Q: A tryptophan sits in a helix of this site, near strands rich in leucine and loops carrying acidic side chains. The target is a DUF6894 domain-containing protein from Sphingomonas, and the binder is a nanobody.

Target sequence: MPRWYFHLYQAGDLLLDPEGVEIADLAEVRTRAVAWARDIIAADARNGALYLDTRLCVADDRGATVLDIAFADAIAVVPGRDTVA

Starting nanobody: QVQLVESGGGLVQAGGSLRLSCAASRRIGSAYIVAWFRQAPGKEREFVAKINWIDDSTTYGDSVKGRFTISRDKGKNTVYLQMDSLKPEDTAVYYCAARVAFGGSSSDSSFNYWGQGTQVTVSS

Backbone model:
Amino acid sequence: MPRWYFHLYQAGDLLLDPEGVEIADLAEVRTRAVAWARDIIAADARNGALYLDTRLCVADDRGATVLDIAFADAIAVVPGRDTVA
Amino acid sequence: QVQLVESGGGLVQAGGSLRLSCAASRRIGSAYIVAWFRQAPGKEREFVAKINWIDDSTTYGDSVKGRFTISRDKGKNTVYLQMDSLKPEDTAVYYCAARVAFGGSSSDSSFNYWGQGTQVTVSS
């Protein structure tokens, strides 16, 4: 079963996933990557911050990036009325 | 890259308590598992405790369960290890380490970022 590595880029820092996860196919990899990004966003929000310029980069076992997901694309930000700065 | 700095080590008598701190060099998001490891002279490095910053779940090594508590300050980049009922066999250099909060391994080989260590000495 293929192994995939879920690396994070945040504020110029790389958080390497040294362990990886065995997942059968890329469609499931994408589903789990989006779910994990949303879990992190939720935890950050509970702590009073959003880091939406964060990117989740999934690599195969040869180190090639197969998915690149921005946190800003993992959720929808729905503005309130009068959303001008 | 993120840097980790331990503090709070020292000399304490058996039965005593000590609290270790691990501070990250900058505010970091919740995508981390932070752990404590320890190494006594002539021994392999041993997992002590870890905390997952996404959900605050914790895991302890068998030798410290019920005596040590890992926690964090949600408003700060700091993790704590409260050590109670200390024994001479707890004498070691204690290391703070971090990895991405994906996967569940407590193996020291899965941690990318390490502090310099702080000495804890428990006298009988």
């Amino acid at each position: 079963m293929p192994r995939w590595y879920f690396h994070l880029y945040q504020a110029g820092d790389l958080l390497l996933d040294p362990e990886g996860v065995e997942i059968a196919d890329l469609a499931e990899v994408r589903t789990r990557a989006v779910a994990w990004a949303r879990d992190i966003i939720a935890a950050d929000a509970r702590n009073g911050a959003l880091y939406l310029d964060t990117r989740l980069c999934v690599a195969d076992d040869r180190g090639a990036t197969v998915l690149d997901i921005a946190f800003a694309d993992a959720i929808a930000v729905v503005p309130g009325r009068d959303t001008v700065a | 890259q993120v840097q980790l700095v331990e503090s709070g080590g020292g000399l304490v008598q058996a039965g005593g308590s000590l609290r270790l701190s691990c501070a990250a060099s900058r505010r970091i998001g919740s995508a981390y598992i932070v752990a404590w490891f320890r190494q006594a002279p002539g021994k392999e490095r041993e997992f002590v405790a870890k905390i997952n910053w996404i959900d605050d779940s914790t895991t302890y090594g068998d030798s410290v369960k019920g005596r040590f508590t890992i926690s964090r300050d949600k408003g700060k980049n700091t993790v704590y290890l409260q050590m109670d009922s200390l024994k001479p066999e707890d004498t070691a250099v204690y290391y703070c380490a971090a990895r991405v909060a994906f996967g569940g391994s407590s193996s020291d080989s899965s941690f990318n970022y390490w502090g310099q260590g702080t000495q804890v000495t428990v006298s009988s």

How are the variants judged?

A: Structures and outcomes alike are computed, not measured. Each variant is built on the running best and compared with it. Mutated residues are the nanobody's, and the partners they touch are the target's. Numbering is sequential along each chain, without an antibody scheme.

Q: In CDR1, Arg26 forms a salt bridge with target Asp13, Ile28 grazes Gln10 and Ala31 touches Ile40. In CDR3, Asn112 meets Pro18. Would Arg26→Lys + Ile28→Leu + Ala31→Phe + Asn112→Asp hurt the predicted grip?

A: Yes, severely. No reliable complex emerges, so no single mutation can be blamed.

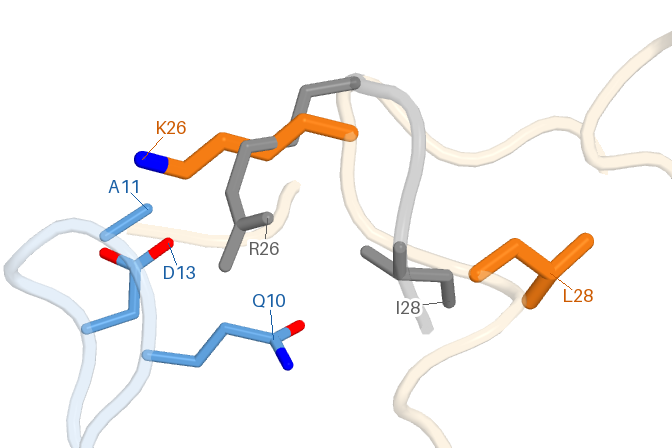
Arg26→Lys and Ile28→Leu overlaid on the earlier pose near target Gln10, Ala11 and Asp13, with old side chains gray, new ones orange and target residues blue. Each close-up shows one of several predicted models, with close polar atoms joined by dashes; the description keeps to bonds found in a majority of the models.

Q: Arg27 hydrogen-bonds to target Tyr51 and the Asn47 backbone. Is Arg27→His + Ile28→Tyr + Ala31→Ile predicted to be better, worse or a tie?

A: Far worse, with no dependable pose. Histidine may lack arginine's reach, or the bulkier neighbours may crowd CDR1.

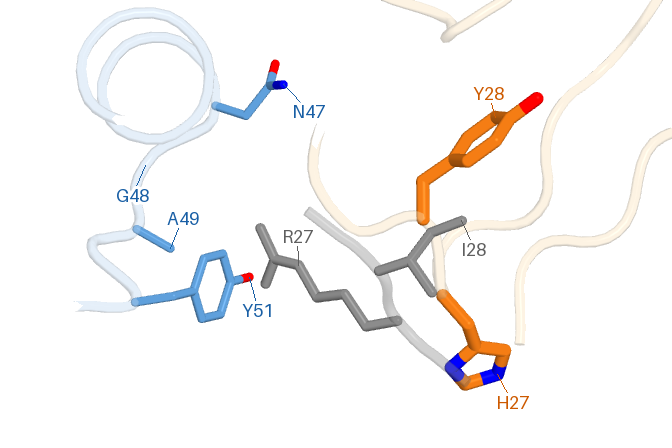
Arg27→His and Ile28→Tyr near target Asn47 and Tyr51.

Q: Gly29's backbone bonds to target Gln10. In CDR3, Arg99 pairs with Glu19, Gly103 brushes it, and Phe102 lies against Phe6, Val21 and Trp36. Is Gly29→Ile + Arg99→Met + Phe102→Leu + Gly103→Ala harmful or helpful?

A: Very harmful in the prediction, leaving the placement uncertain. Losing an aromatic ring from that hydrophobic patch is one possible cause.

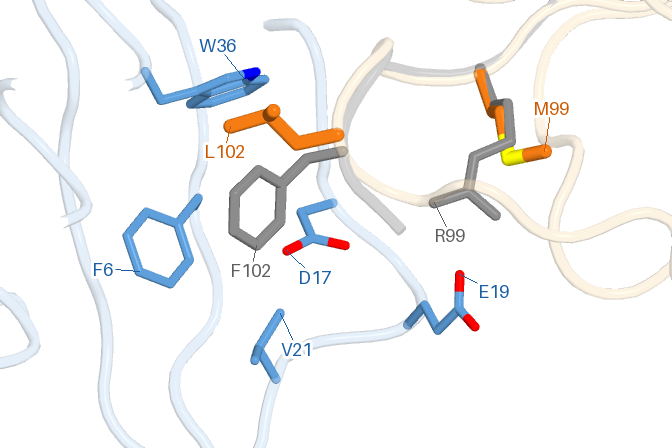
Phe102→Leu and Arg99→Met overlaid on the earlier pose near target Phe6, Glu19 and Trp36.

Q: Val100 in CDR3 rests against target Asp17 and Trp36. Would Val100→Asn weaken the complex?

A: No, it is predicted to improve it, and becomes the running best. Asn100 hydrogen-bonds to the backbones of strand residues Phe6 and Leu15, amid Leu8, Leu15 and Leu16. Its amide probably satisfies backbone groups that valine cannot.

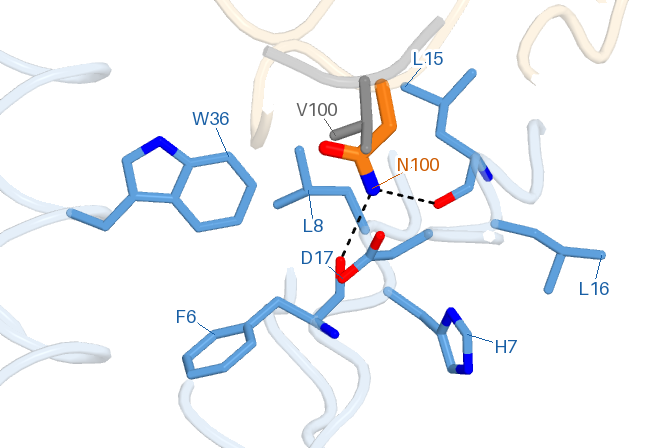
Val100→Asn near target Phe6, Leu15 and Trp36.

Q: Alongside that asparagine, Tyr113 contacts target Asp13 and Leu15 and bonds to the Leu14 backbone. Gly29 now skims Gln10, Asp44 and Tyr51. How does Gly29→Val + Asn100→Gln + Tyr113→Met rate?

A: Worse, as modelled. Val29 engages Gln10 and Tyr51, but Gln100 loses the backbone bonds and Met113 has no stable partner. Glutamine may be too long, though its effect is not isolated.

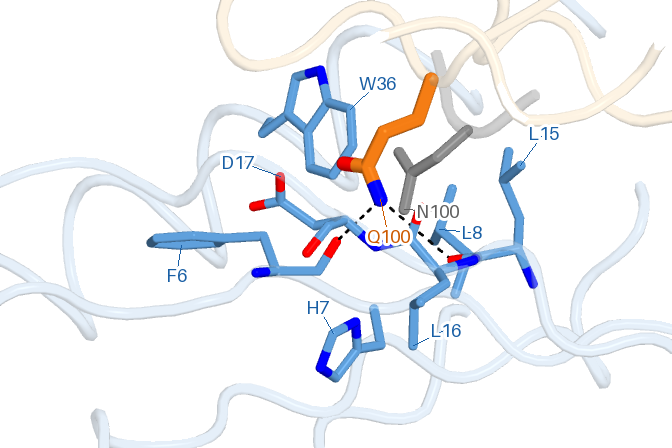
Asn100→Gln near target Phe6, Leu15 and Asp17.

Q: Ser30 hydrogen-bonds to target Asp44, and Asn112 now to the Leu16 backbone. Trp53 in CDR2 grazes Ala43 and Asn47, and Gly103 grazes Glu19. Does Ser30→Lys + Trp53→Leu + Gly103→Lys + Asn112→Phe help or harm?

A: The predicted harm is large, with no credible docking. Three positions grow considerably, so crowding is plausible.

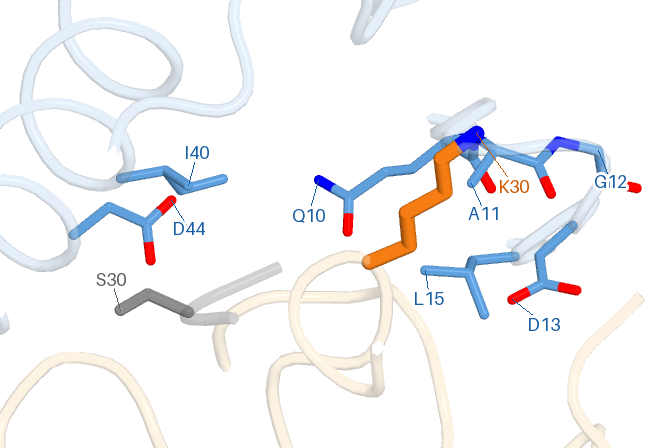
Ser30→Lys overlaid on the earlier pose near target Ile40 and Asp44.

Q: Ser30 holds target Asp44 through both side chain and backbone, Ile33 has no regular contact, and Gly104 skims Glu19. Would Ser30→Ala + Ile33→Val + Gly104→Thr hurt?

A: No, predicted binding improves, and all three carry forward. Ala30 keeps the backbone bond and meets Ile40, while Val33 and Thr104 make no lasting contact. A methyl may suit that helix face, but the credit cannot be divided.

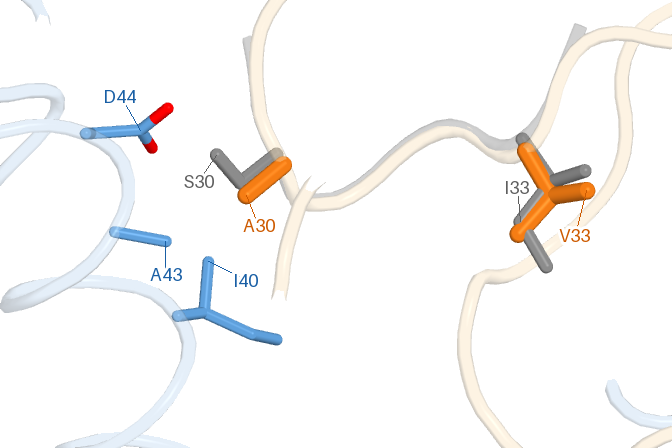
Ser30→Ala and Ile33→Val near target Ile40, Ala43 and Asp44.

Q: Arg99 has its salt bridge to target Glu19. Is Arg99→Lys better, worse or a tie?

A: A predicted tie, so arginine stays. Lys99 gives up the bridge and only brushes Leu15, while nanobody Ser110 picks up Pro18. The bridge appears dispensable.

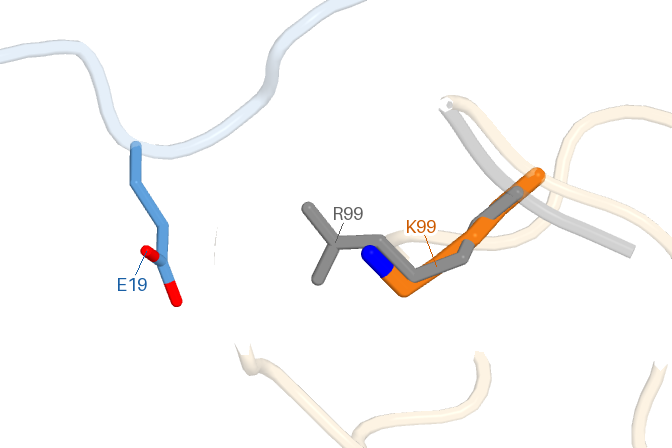
Arg99→Lys near target Glu19.

Q: Ala30 touches target Ile40, and its backbone bonds to Asp44. Is Ala30→Pro harmful or helpful?

A: Harmful, in the model. Pro30 lies against Ile40, Ala43 and Asp44, but the hydrogen bond disappears, as does nanobody Arg27's bond to Asn47. Proline lacks the backbone NH that serine and alanine offer, which probably explains the loss.

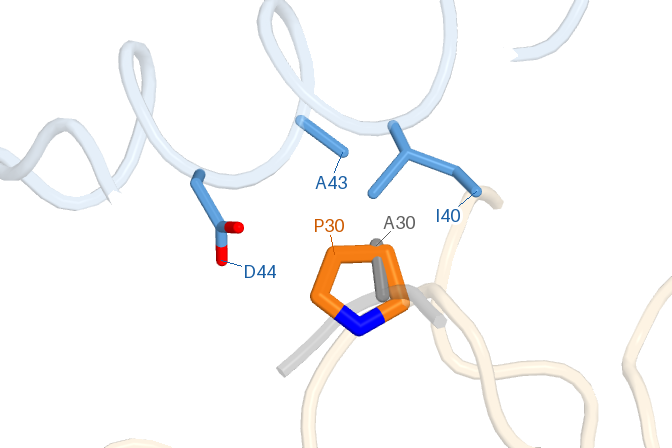
Ala30→Pro near target Ile40, Ala43 and Asp44.

Q: Ile28 and Gly29 graze target Tyr51, the glycine also Gln10 and Asp44. Ala101 skims Trp36, and Gly103 now has no steady partner. Would Ile28→Leu + Gly29→Ser + Ala101→Pro + Gly103→Val loosen the grip?

A: No, it is expected to tighten, giving a new running best. Leu28 remains peripheral, but Ser29 hydrogen-bonds to Gln10 and Asp44 beside Tyr51. Pro101 meets Leu8, Val103 meets Asp17 and Glu19, and nanobody Phe102 adds Leu8 and Ile40. Together they seem to fill underused space and may stiffen the loops.

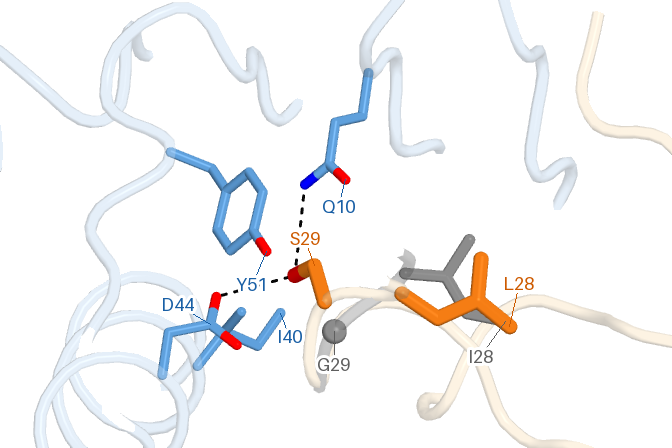
Gly29→Ser and Ile28→Leu near target Gln10, Asp44 and Tyr51.

Q: Arg26 and Tyr32 both engage target Asp13, Ser105's backbone bonds to Glu19, and Asn112 bonds to the Leu16 backbone. Tyr32 and Asn112 also touch Leu15. Where does Arg26→Lys + Tyr32→His + Ser105→Arg + Asn112→Tyr land?

A: Far worse, by prediction. Lys26 keeps the salt bridge and Arg105 makes one with Glu19, but His32 loses Asp13 and Tyr112 loses the backbone bond. Nanobody Ser29 also releases Asp44. Charge pairing apparently cannot offset those losses.

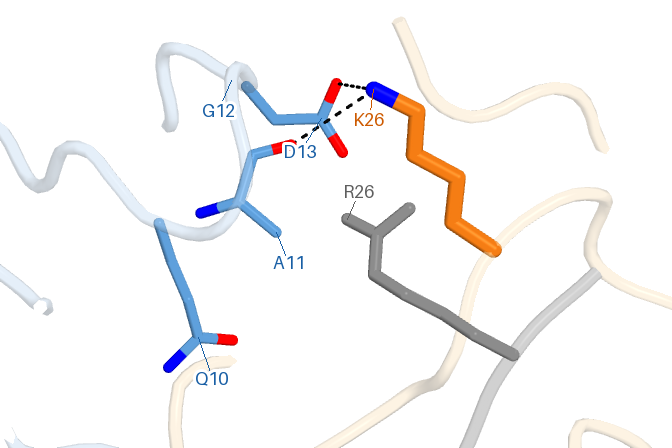
Arg26→Lys near target Ala11 and Asp13.

Q: Ser29 links target Gln10 and Asp44, Phe102 nestles among Phe6, Leu8, Trp36, Ile40 and Leu56, and Ser110 brushes Pro18. Does Ser29→Tyr + Phe102→Ile + Ser110→Asp help or harm?

A: It is computed to do great harm, with no trustworthy pose. Tyrosine may overfill serine's niche, or isoleucine may underfill the ring's pocket.

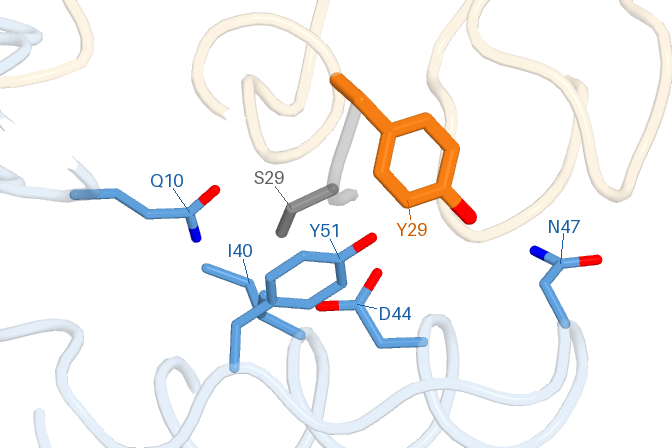
Ser29→Tyr overlaid on the earlier pose near target Gln10, Asp44 and Tyr51.

Q: Asn112 touches target Leu15 and bonds to the Leu16 backbone. Would Asn112→Asp hurt?

A: No, predicted binding holds steady, and the running best is unchanged. Asp112 keeps the bond, presumably because it has a similar shape and can also accept hydrogen bonds.

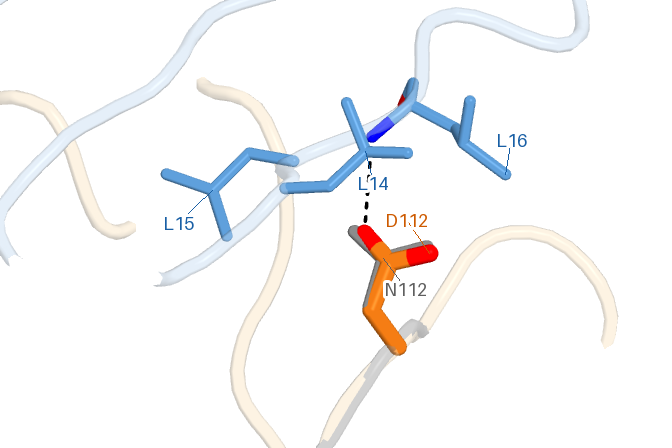
Asn112→Asp near target Leu15 and Leu16.

Q: Ile54 in CDR2 touches target Ile40, and its backbone bonds to Arg46. Arg99 now only grazes Leu15, Ser106 has no regular partner, and Asn112 is as before. What is the verdict on Ile54→Leu + Arg99→Lys + Ser106→Asn + Asn112→Asp?

A: Better in the prediction, so all four are kept. Leu54 lies against Asp39 and Ile40 without the Arg46 bond, and the other three change no contacts. Lys99 and Asp112 were each neutral alone, which hints at Leu54 or Asn106, but the contacts do not clearly explain the gain.

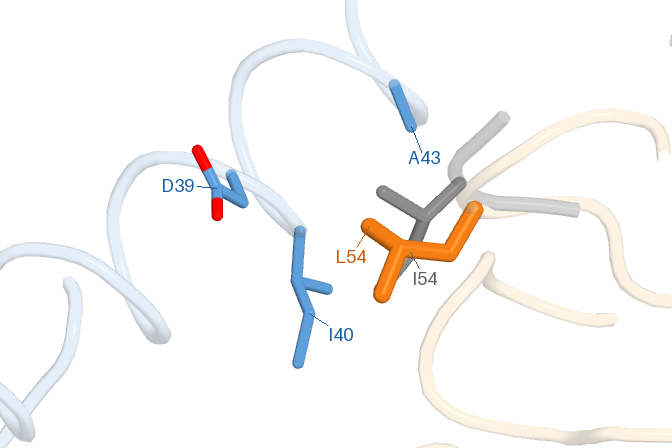
Ile54→Leu near target Asp39, Ile40 and Ala43.

Q: Thr104 and Ser105 now hydrogen-bond to target Glu19, and Tyr113 still spans Asp13 to Leu15. Is Thr104→Ser + Ser105→Arg + Tyr113→Asp harmful or helpful?

A: Harmful, as predicted. Ser104 and Arg105 keep the Glu19 bonds, but Asp113 loses the tyrosine's contacts and sits near Asp13, while nanobody Arg26 loses its salt bridge. Charge repulsion is a likely contributor.

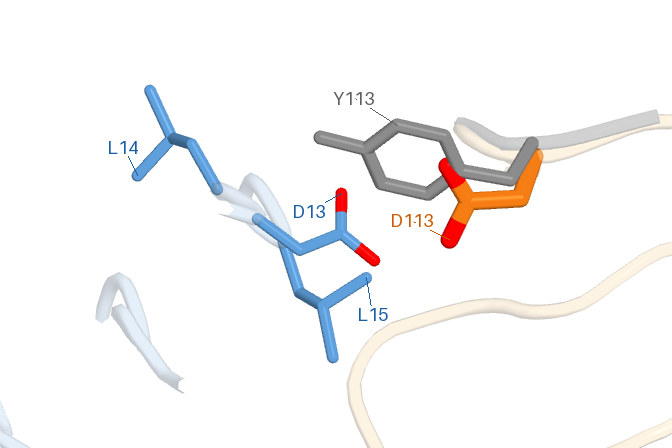
Tyr113→Asp near target Asp13, Leu14 and Leu15.

Q: Ala31 lightly touches target Leu8, Gln10, Leu15 and Ile40. Asn100 and Asp112 bond to the target's backbone, and Phe102 fills its pocket. Would Ala31→Gly + Asn100→Val + Phe102→Pro + Asp112→His weaken the complex?

A: Yes, drastically in the prediction, which finds no convincing arrangement. Several apparent anchors go at once, so their shares are unknown.

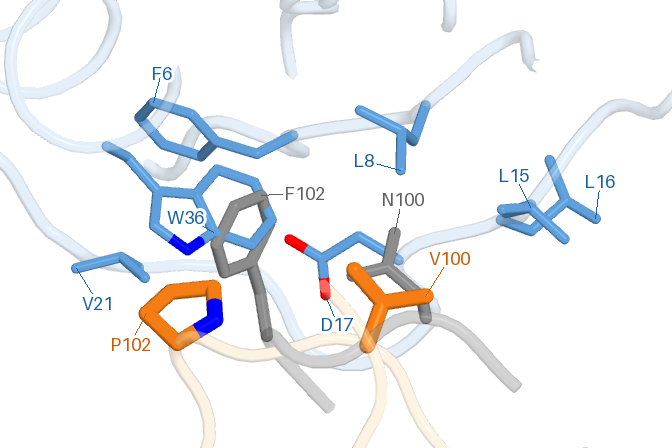
Phe102→Pro and Asn100→Val near target Phe6, Leu15 and Trp36.

Q: Asn100 bonds to the backbones of target Phe6 and Leu15. Is Asn100→Val alone better, worse or a tie?

A: Far worse, as computed. Val100 touches Leu8, Leu15 and Asp17 but makes neither bond, and nanobody Pro101 loses Leu8. This supports the amide as the source of asparagine's advantage.

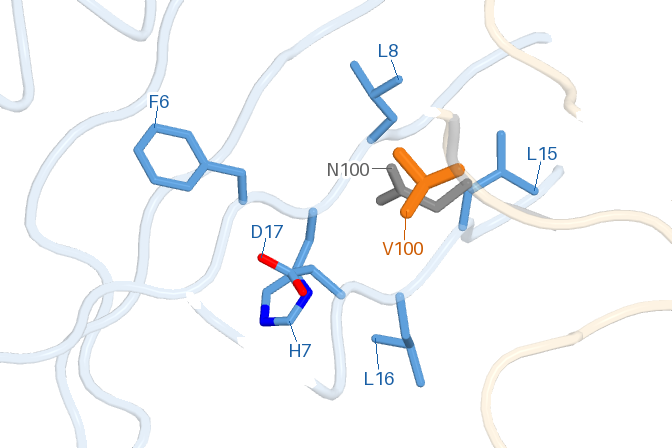
Asn100→Val near target Phe6, Leu8 and Leu15.

Q: Which design is best overall?

A: The one completed by Ile54→Leu + Arg99→Lys + Ser106→Asn + Asn112→Asp. It is predicted to bind far better than the start, with a confidently modelled interface.

Final nanobody: QVQLVESGGGLVQAGGSLRLSCAASRRLSAAYVVAWFRQAPGKEREFVAKINWLDDSTTYGDSVKGRFTISRDKGKNTVYLQMDSLKPEDTAVYYCAAKNPFVTSNSDSSFDYWGQGTQVTVSS

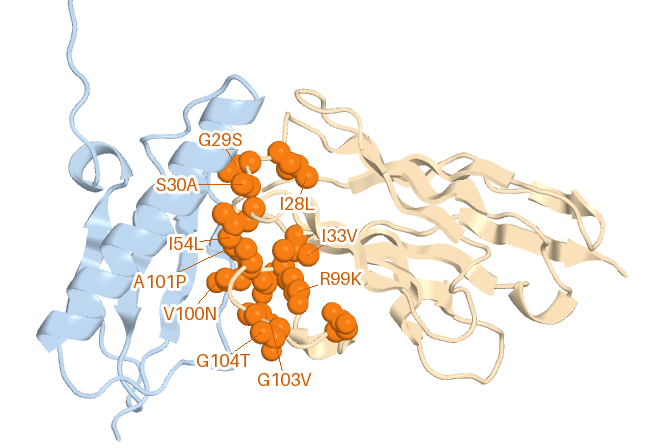
The final complex, target pale blue and nanobody pale orange, with side chains differing from the start as orange spheres.

Q: What does this target want from a binder?

A: The predictions most clearly favor asparagine at nanobody position 100, bonding to the target's Phe6 and Leu15 backbones. Beside it, they favor Phe102 in the hydrophobic pocket by Trp36, although that ring is only ever replaced in combination.

Position 29 suits a small polar side chain reaching target Gln10 and Asp44, and position 30 a small residue with a free backbone NH. Nanobody Arg26, Tyr32 and Tyr113 surround target Asp13, Leu54 covers Ile40, and residues 103 to 105 hold Glu19. Position 112 accepts asparagine or aspartate, and 99 arginine or lysine.

Avoid valine at 100 and proline at 30. On evidence from combined mutations, also avoid bulk at 29 to 31, aliphatic replacements at 102, aromatics at 112 and an acid at 113 facing target Asp13.